The target is a VOC family protein from Clostridia.

Target sequence: MPNFIRGIAHTAYVVSDMKAALEFYEGALGFEKAFELSDDRGNPWIVYLGVGDDQFIELFYSAPGSEKAKGQIGANHLCLLTDNIEAAARHLRDGGYPLDAEISRGKDGNLQCWTHDPDGNRIEIMQLGEDSLQMKFIKSKKS

Starting minibinder sequence: GMDFQETAAQFPTREKQNLFDSAIFLAVRVAIDPEAQIRTVARENKFSDAEKELILRYYRANYEQ

Backbone model:
């Protein structure tokens, strides 16, 4: 059987204090900020840190105000990397694991779909885009 | 708006509580059509109609406008 998953693309966290998180992940652990994304209103949304050759940590800003509604501070999801997202999605469906979200392209330029483990832990399946922000960062490190 | 912990407690299993959280996350952070996304999670994971409506109410109370 071909291997539909070739690694961990990233893990993601919602943090309560981005400055403190960056002092830890960049300052103490030595990871490098790769890029940031803003939401549709132009507000800070996600900071991406490079880990090793082609892995990342995603840090989400916690939502301000009455933001118990936007999910909880803490671990958010695991992202698994595939070279063929259509085949991976088909494999999951054939195994009886429906997708929670169908294949779409994210703001970072990658194809993604979503599923969960038996306990409902959120899992992203991702195929790197040639022009994705991650690929641009990876290429910049090799030159 | 509606309180996350009080709402989550109304779902009968940890799996459904986590999927409630995930339905809201996907609706808010991922989907182009948030309510369609919530309906997809609810359908695919066999939420009752009452459970689906609870997720939709939570989304509307906290993220619409």
């Amino acid at each position: 059987m071909p291997n539909f998953i070739r690694g961990i693309a990233h893990t993601a966290y919602v943090v309560s204090d981005m400055k403190a998180a960056l002092e830890f992940y960049e300052g103490a652990l030595g990871f490098e900020k790769a890029f940031e994304l803003s939401d549709d209103r132009g507000n800070p949304w996600i900071v991406y840190l490079g880990v090793g050759d082609d892995q990342f940590i995603e840090l989400f800003y916690s939502a301000p105000g009455s933001e118990k509604a936007k999910g909880q501070i803490g671990a958010n999801h695991l992202c698994l990397l595939t070279d063929n997202i259509e085949a991976a999605a088909r494999h999951l469906r054939d195994g009886g694991y429906p997708l929670d979200a169908e294949i779409s392209r994210g703001k970072d330029g990658n194809l993604q779909c979503w599923t969960h483990d038996p306990d409902g832990n959120r899992i992203e399946i991702m195929q790197l885009g040639e022009d994705s922000l991650q690929m641009k960062f990876i290429k910049s490190k090799k030159s | 708006g509606m309180d996350f912990q009080e709402t989550a407690a109304q779902f009968p299993t940890r799996e459904k509580q986590n999927l409630f959280d995930s339905a809201i996350f996907l609706a808010v952070r991922v989907a182009i059509d948030p309510e369609a996304q919530i309906r997809t999670v609810a359908r695919e994971n066999k939420f009752s109609d009452a459970e689906k409506e609870l997720i939709l109410r939570y989304y509307r109370a906290n993220y619409e406008q």

All the structures and binding effects described here are computed predictions, and none has been measured.

Round 1. Does the L19A replacement enhance binding to the target, with the starting design as the baseline?

Result: No, it is predicted to reduce binding. Leu19, in the binder's second helix, rests against the target's His116 and Gly120. With alanine there, the binder cannot be placed reliably on the target. A lone methyl group probably leaves too much of that space empty, and leucine stays.

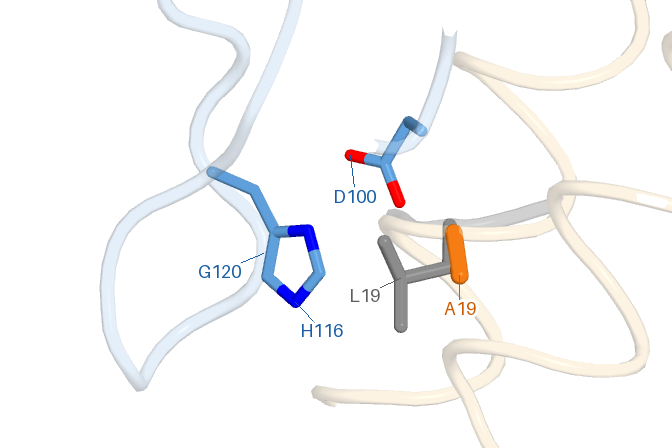
L19A laid onto the baseline pose, with the old side chain in gray, the new one in orange, and target residues Asp100, His116 and Gly120 in blue. These views use one predicted model apiece and draw its polar contacts as dashes; the discussion ignores those that don't recur across predictions.

Round 2. What impact does L19I have on binding strength?

Result: Predicted binding strength decreases. Isoleucine matches leucine in size and hydrophobicity, yet the variant has no dependable binding position. Isoleucine branches closer to the backbone, so the fit against target His116 and Gly120 may depend on shape as well as volume. The baseline is unchanged.

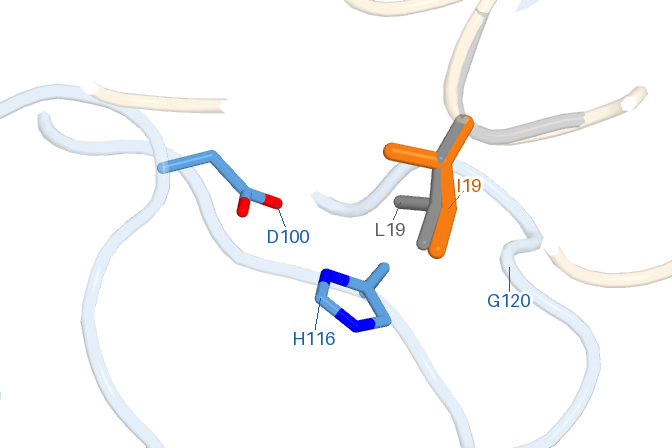
L19I overlaid on the baseline pose, near target Asp100, His116 and Gly120.

Round 3. Gain, loss or no change from F25L?

Result: A large predicted loss. The binder's Phe25, also in helix 2, nestles among target Phe60, Asn76, Trp114 and Arg122. With leucine, the arrangement of the complex becomes uncertain. Aromatic rings and arginine's flat guanidinium group make good partners for a phenyl ring, and a smaller aliphatic side chain probably cannot meet them as well. Phe25 is retained.

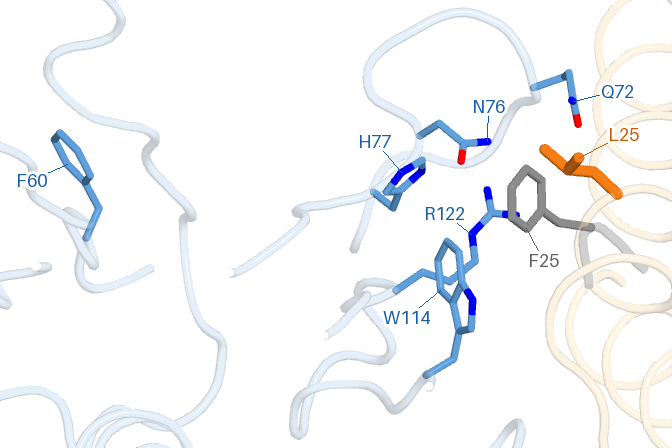
F25L among target Phe60, Gln72, Asn76, His77, Trp114 and Arg122.

Round 4. Does the N18H variant bind the target more tightly than the baseline?

Result: No; modelled binding is weaker. Asn18, in binder helix 2, hydrogen-bonds to the backbone of target Asp119 and lies against Gly120. The histidine variant yields no trustworthy complex and is dropped. Histidine can form hydrogen bonds too, but a backbone partner has little freedom to adjust, and the bulkier ring may miss the required geometry.

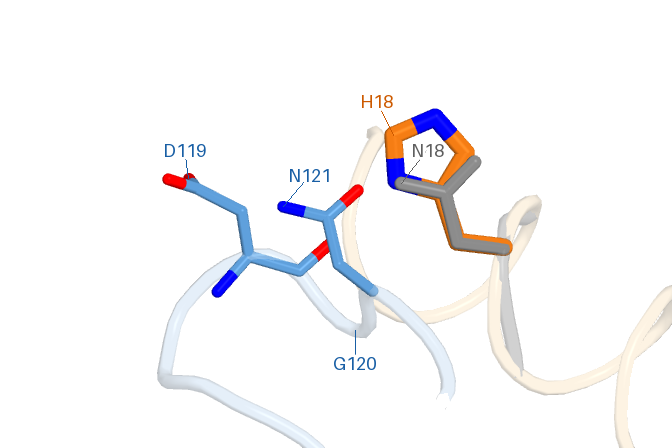
N18H superimposed on the baseline pose, beside target Asp119, Gly120 and Asn121.

Round 5. Would the binder bind better or worse after V30K?

Result: Worse, according to the prediction. Val30, in binder helix 2, makes a nonpolar contact with target Trp114, whereas the lysine variant has no clear placement. Lysine can sometimes lie favorably over an aromatic ring, but here a long, charged chain seems a poor substitute for a compact hydrophobic one. The starting design remains the baseline.

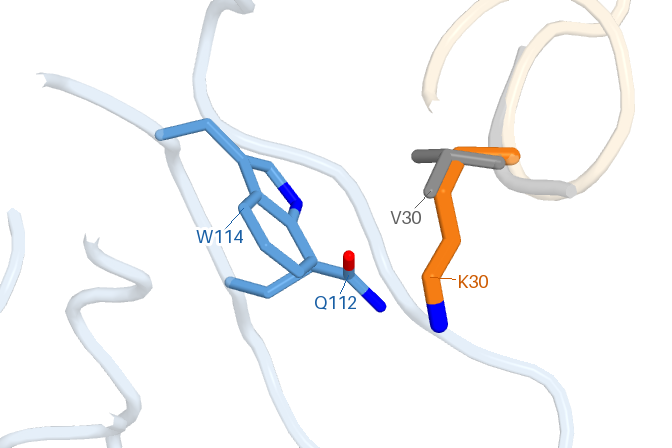
V30K laid onto the baseline pose, with target Gln112 and Trp114.

Round 6. Does E15V hurt binding to the target?

Result: No, it is actually predicted to help. Glu15, in binder helix 2, sits against target Asp119, bringing negative charges close together. Valine keeps contact with the same residue and carries no charge, so the gain plausibly comes from relieving repulsion. E15V is carried forward in the new baseline.

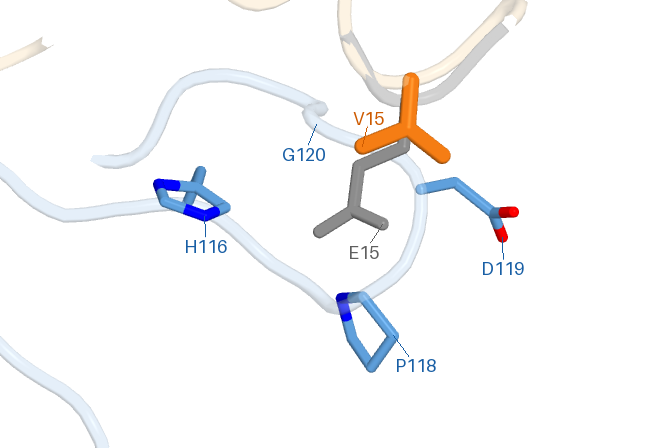
E15V beside target His116, Pro118, Asp119 and Gly120.

Round 7. Does adding V41F enhance binding?

Result: No, predicted binding is about the same. Position 41, in binder helix 3, leans on target Asp100 with either side chain. Elsewhere, binder Phe4 gains contact with target Gln72 and binder Asp21 forms a salt bridge with target Arg122, while binder Asn45 loses its hydrogen bond to target Asp100. These changes may offset one another. The baseline keeps Val41.

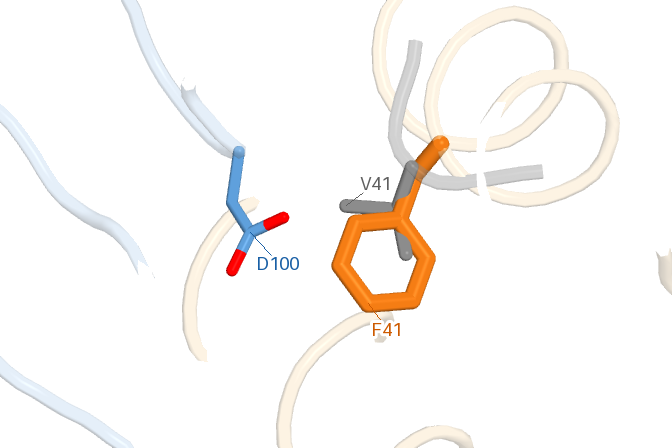
V41F next to target Asp100.

Round 8. How does D21N affect binding strength?

Result: Computed binding strength decreases. Asp21, in binder helix 2, only grazes target Arg122, and asparagine makes similarly faint contact with Arg122 and Gln72. The binder shifts on the target, and its Phe4 gains contact with target Gln72. Since asparagine keeps aspartate's shape but lacks its charge, lost attraction to the arginine is a reasonable explanation. Asp21 stays.

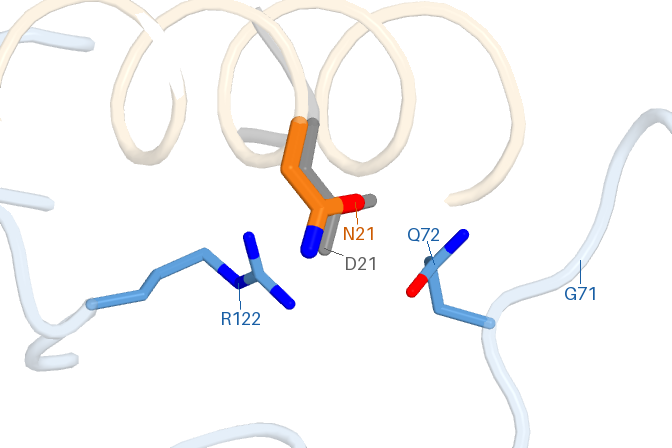
D21N near target Gly71, Gln72 and Arg122.

Round 9. Does E44G bring a gain, a loss or no change?

Result: A large loss is predicted. Glu44, in binder helix 3, lies against target Pro98, which glycine hardly reaches. A new salt bridge between binder Asp21 and target Arg122 does not compensate. Glycine removes the side chain and also tends to destabilize helices, and either effect could contribute. The replacement is discarded.

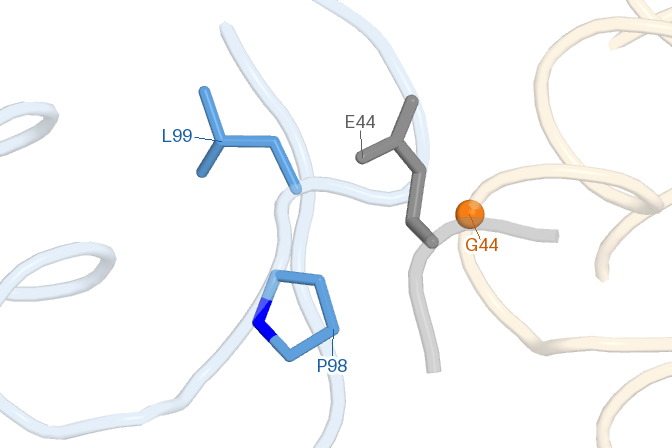
E44G beside target Pro98 and Leu99.

Round 10. Does the L19F variant hold the target more tightly than the baseline does?

Result: No; binding is expected to be far weaker. With a phenyl ring where the binder's leucine met target His116 and Gly120, no convincing complex emerges. Smaller, differently branched and larger side chains have now all fared worse, which suggests a snug site that suits leucine's shape. Leu19 is kept.

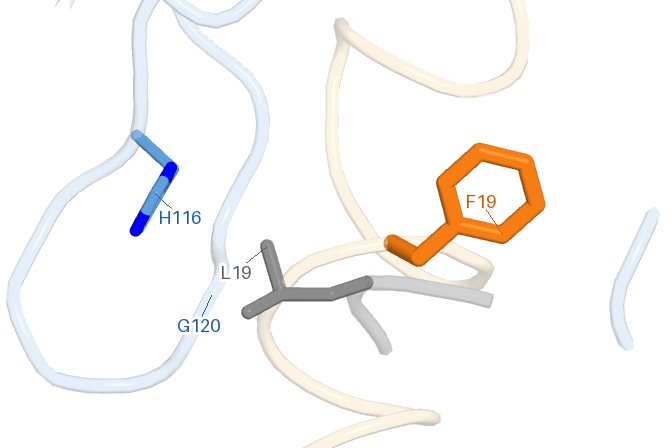
L19F overlaid on the baseline pose, with target His116 and Gly120.

Round 11. Is binding better or worse after D21S?

Result: Much worse, as modelled. Although binder Asp21 only brushes target Arg122, serine leaves the binder's position unresolved. Like asparagine, serine removes the negative charge, and it is shorter as well. Both outcomes fit the idea that attraction to Arg122 matters even without close contact. The baseline stands.

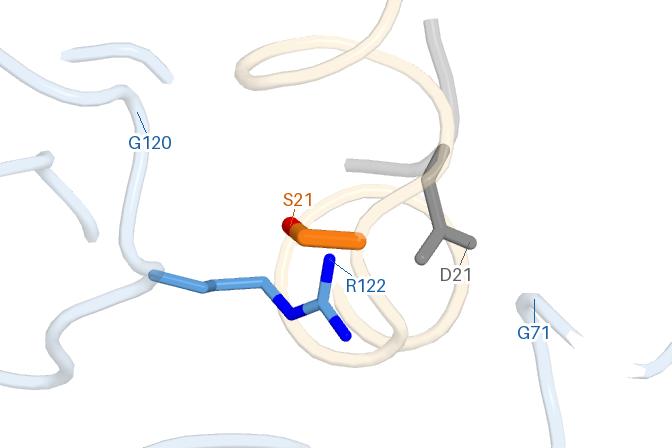
D21S laid onto the baseline pose, near target Gly71, Gly120 and Arg122.

Round 12. Would L26F harm binding?

Result: Yes, predicted binding suffers badly. Leu26, in binder helix 2, fits against target Asp100 and Trp114. An aromatic ring might seem a natural neighbor for tryptophan, but the variant has no reliable docked arrangement. There may be too little room for a larger, more rigid side chain, and Leu26 remains.

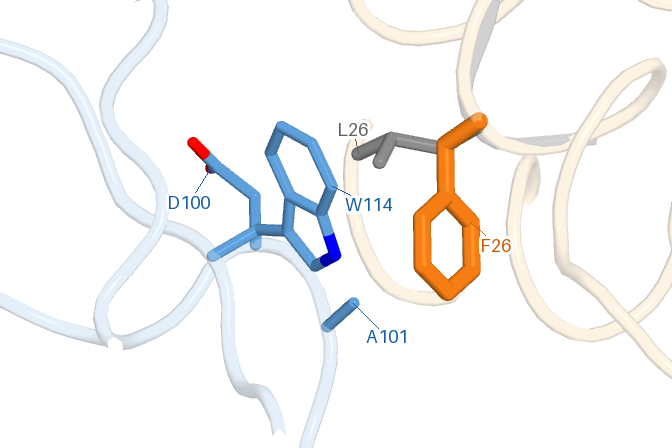
L26F superimposed on the baseline pose, with target Asp100, Ala101 and Trp114.

Round 13. Does Q5K strengthen binding to the target?

Result: No, computed binding is essentially unaltered. Gln5, in binder helix 1, skims the target loop containing Lys68, Lys70 and Gly71. Lysine makes no lasting contact, perhaps because it turns away from those positive charges. Giving up so light a touch appears to cost little, but the baseline keeps Gln5.

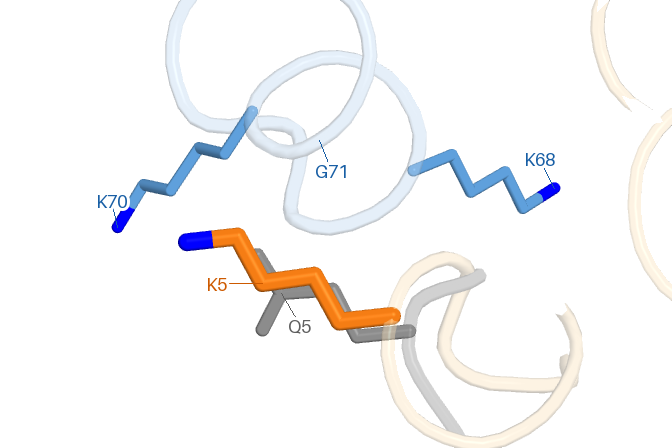
Q5K near target Lys68, Lys70 and Gly71.

Round 14. What does F25W do to binding strength?

Result: Predicted binding strength falls sharply. Tryptophan keeps an aromatic group where binder Phe25 meets target Phe60, Asn76, Trp114 and Arg122, yet the binder can no longer be positioned with any certainty. Together with F25L, this suggests that the pocket needs a flat ring of limited size. Phenylalanine stays.

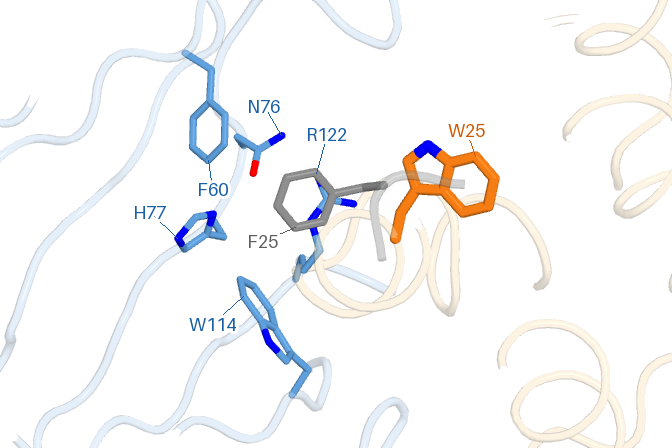
F25W overlaid on the baseline pose, among target Phe60, Asn76, His77, Trp114 and Arg122.

Round 15. Is Q5M a gain, a loss or neither?

Result: A large modelled loss. The variant has no well-defined binding position and is set aside. The faint contacts of binder Gln5 with target Lys68, Lys70 and Gly71 do not explain this, since lysine gave them up harmlessly. The position may simply favor a polar side chain.

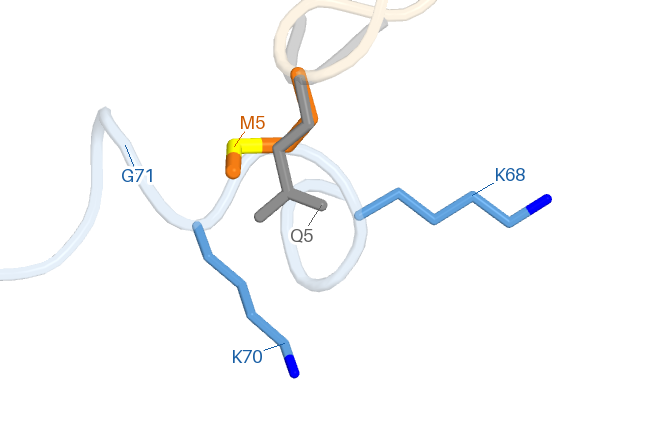
Q5M laid onto the baseline pose, beside target Lys68, Lys70 and Gly71.

Round 16. Is binding tighter with Q37H than in the baseline?

Result: No; it is predicted to be much weaker. Gln37, in binder helix 3, hydrogen-bonds to the backbone of target Asp100. With histidine, the modelled complex is too uncertain to interpret. The ring probably cannot put a polar group where glutamine's flexible chain does. Gln37 is retained.

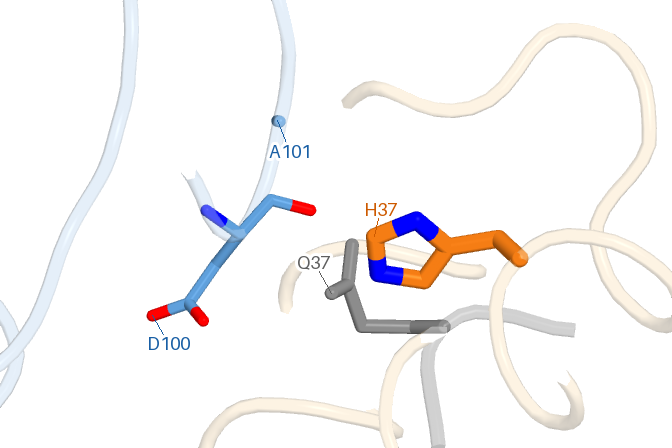
Q37H with target Asp100 and Ala101.

Round 17. Would E44R make the binder bind better or worse?

Result: Better, in the prediction. Where binder Glu44 rested on target Pro98, arginine hydrogen-bonds to the backbone of target Leu99 and forms a salt bridge with target Glu102. Its length and positive charge appear to suit this acidic loop, which glycine could scarcely reach. The baseline becomes E15V/E44R.

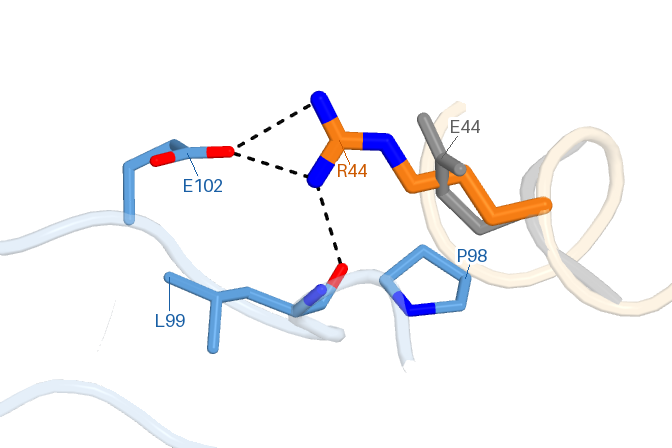
E44R beside target Pro98, Leu99 and Glu102.

Round 18. On the E15V/E44R baseline, does Q37H hurt binding?

Result: Yes, computed binding again suffers greatly. Binder Gln37 now touches target Ala101 as well as bonding to the Asp100 backbone, while histidine makes only glancing contact with both. Binder Val30 also loses contact with target Trp114, and binder Asn45 loses its hydrogen bond to Asp100.

New contacts do not make up for this: binder Leu26 meets target Arg122, binder Arg29 meets target Trp114, and binder Tyr58 hydrogen-bonds to the backbone of target Lys70. A large predicted loss on both baselines suggests that glutamine's backbone bond helps seat helix 3, and Gln37 stays.

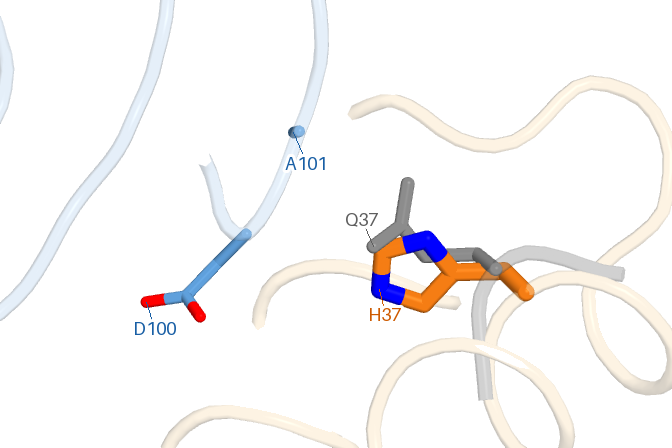
Q37H next to target Asp100 and Ala101.

Round 19. Does the R29N variant enhance binding to the target?

Result: Yes, it is predicted to enhance binding. Arg29, in binder helix 2, lies against target Trp45 and Phe60. Asparagine gives up Phe60 but stays against Trp45 and adds a hydrogen bond to it. A short, neutral amide may be easier to accommodate beside these rings than a long, charged chain. R29N is carried forward.

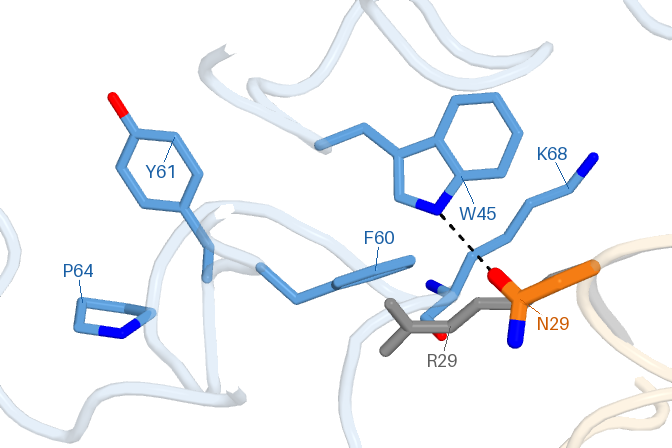
R29N with target Trp45, Phe60, Tyr61, Pro64 and Lys68.

The best design overall is E15V/R29N/E44R, which is predicted to bind far better than the starting design and has a confidently modelled interface.

Final sequence: GMDFQETAAQFPTRVKQNLFDSAIFLAVNVAIDPEAQIRTVARRNKFSDAEKELILRYYRANYEQ

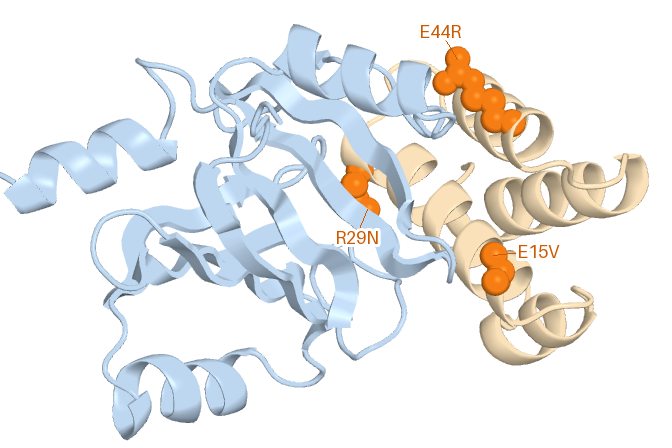
The whole final complex, with the target in pale blue, the binder in pale orange, and the E15V/R29N/E44R side chains as orange spheres.

What, then, does this target want from a binder? The predictions favor a closely fitted hydrophobic face on binder helix 2. Phe25 sits among the target's Phe60, Asn76, Trp114 and Arg122, Leu19 meets the target's His116 and Gly120, and Leu26 and Val30 lie against the target's Trp114. Every replacement tried at these positions lowers predicted binding, even the change from leucine to isoleucine.

Around that face, the predictions favor amides that can reach specific partners: binder Asn18 for the target's Asp119 backbone, binder Gln37 for its Asp100 backbone, and binder Asn29 for its Trp45. The binder's Ser22, Asn45 and Tyr63 also form hydrogen bonds in the final model, though no round tests them. Charge appears to matter too, with the binder doing best with a neutral Val15 beside target Asp119, a positive Arg44 reaching target Glu102, and a negative Asp21 near target Arg122.

Binder position 41 tolerates phenylalanine and position 5 tolerates lysine, with no predicted gain. The predictions argue against resizing or charging the hydrophobic face, putting histidine at 18 or 37, removing the charge at 21, or using glycine at 44 or methionine at 5. Positions 5 and 21 also suggest that a residue with very little target contact is not necessarily free to change.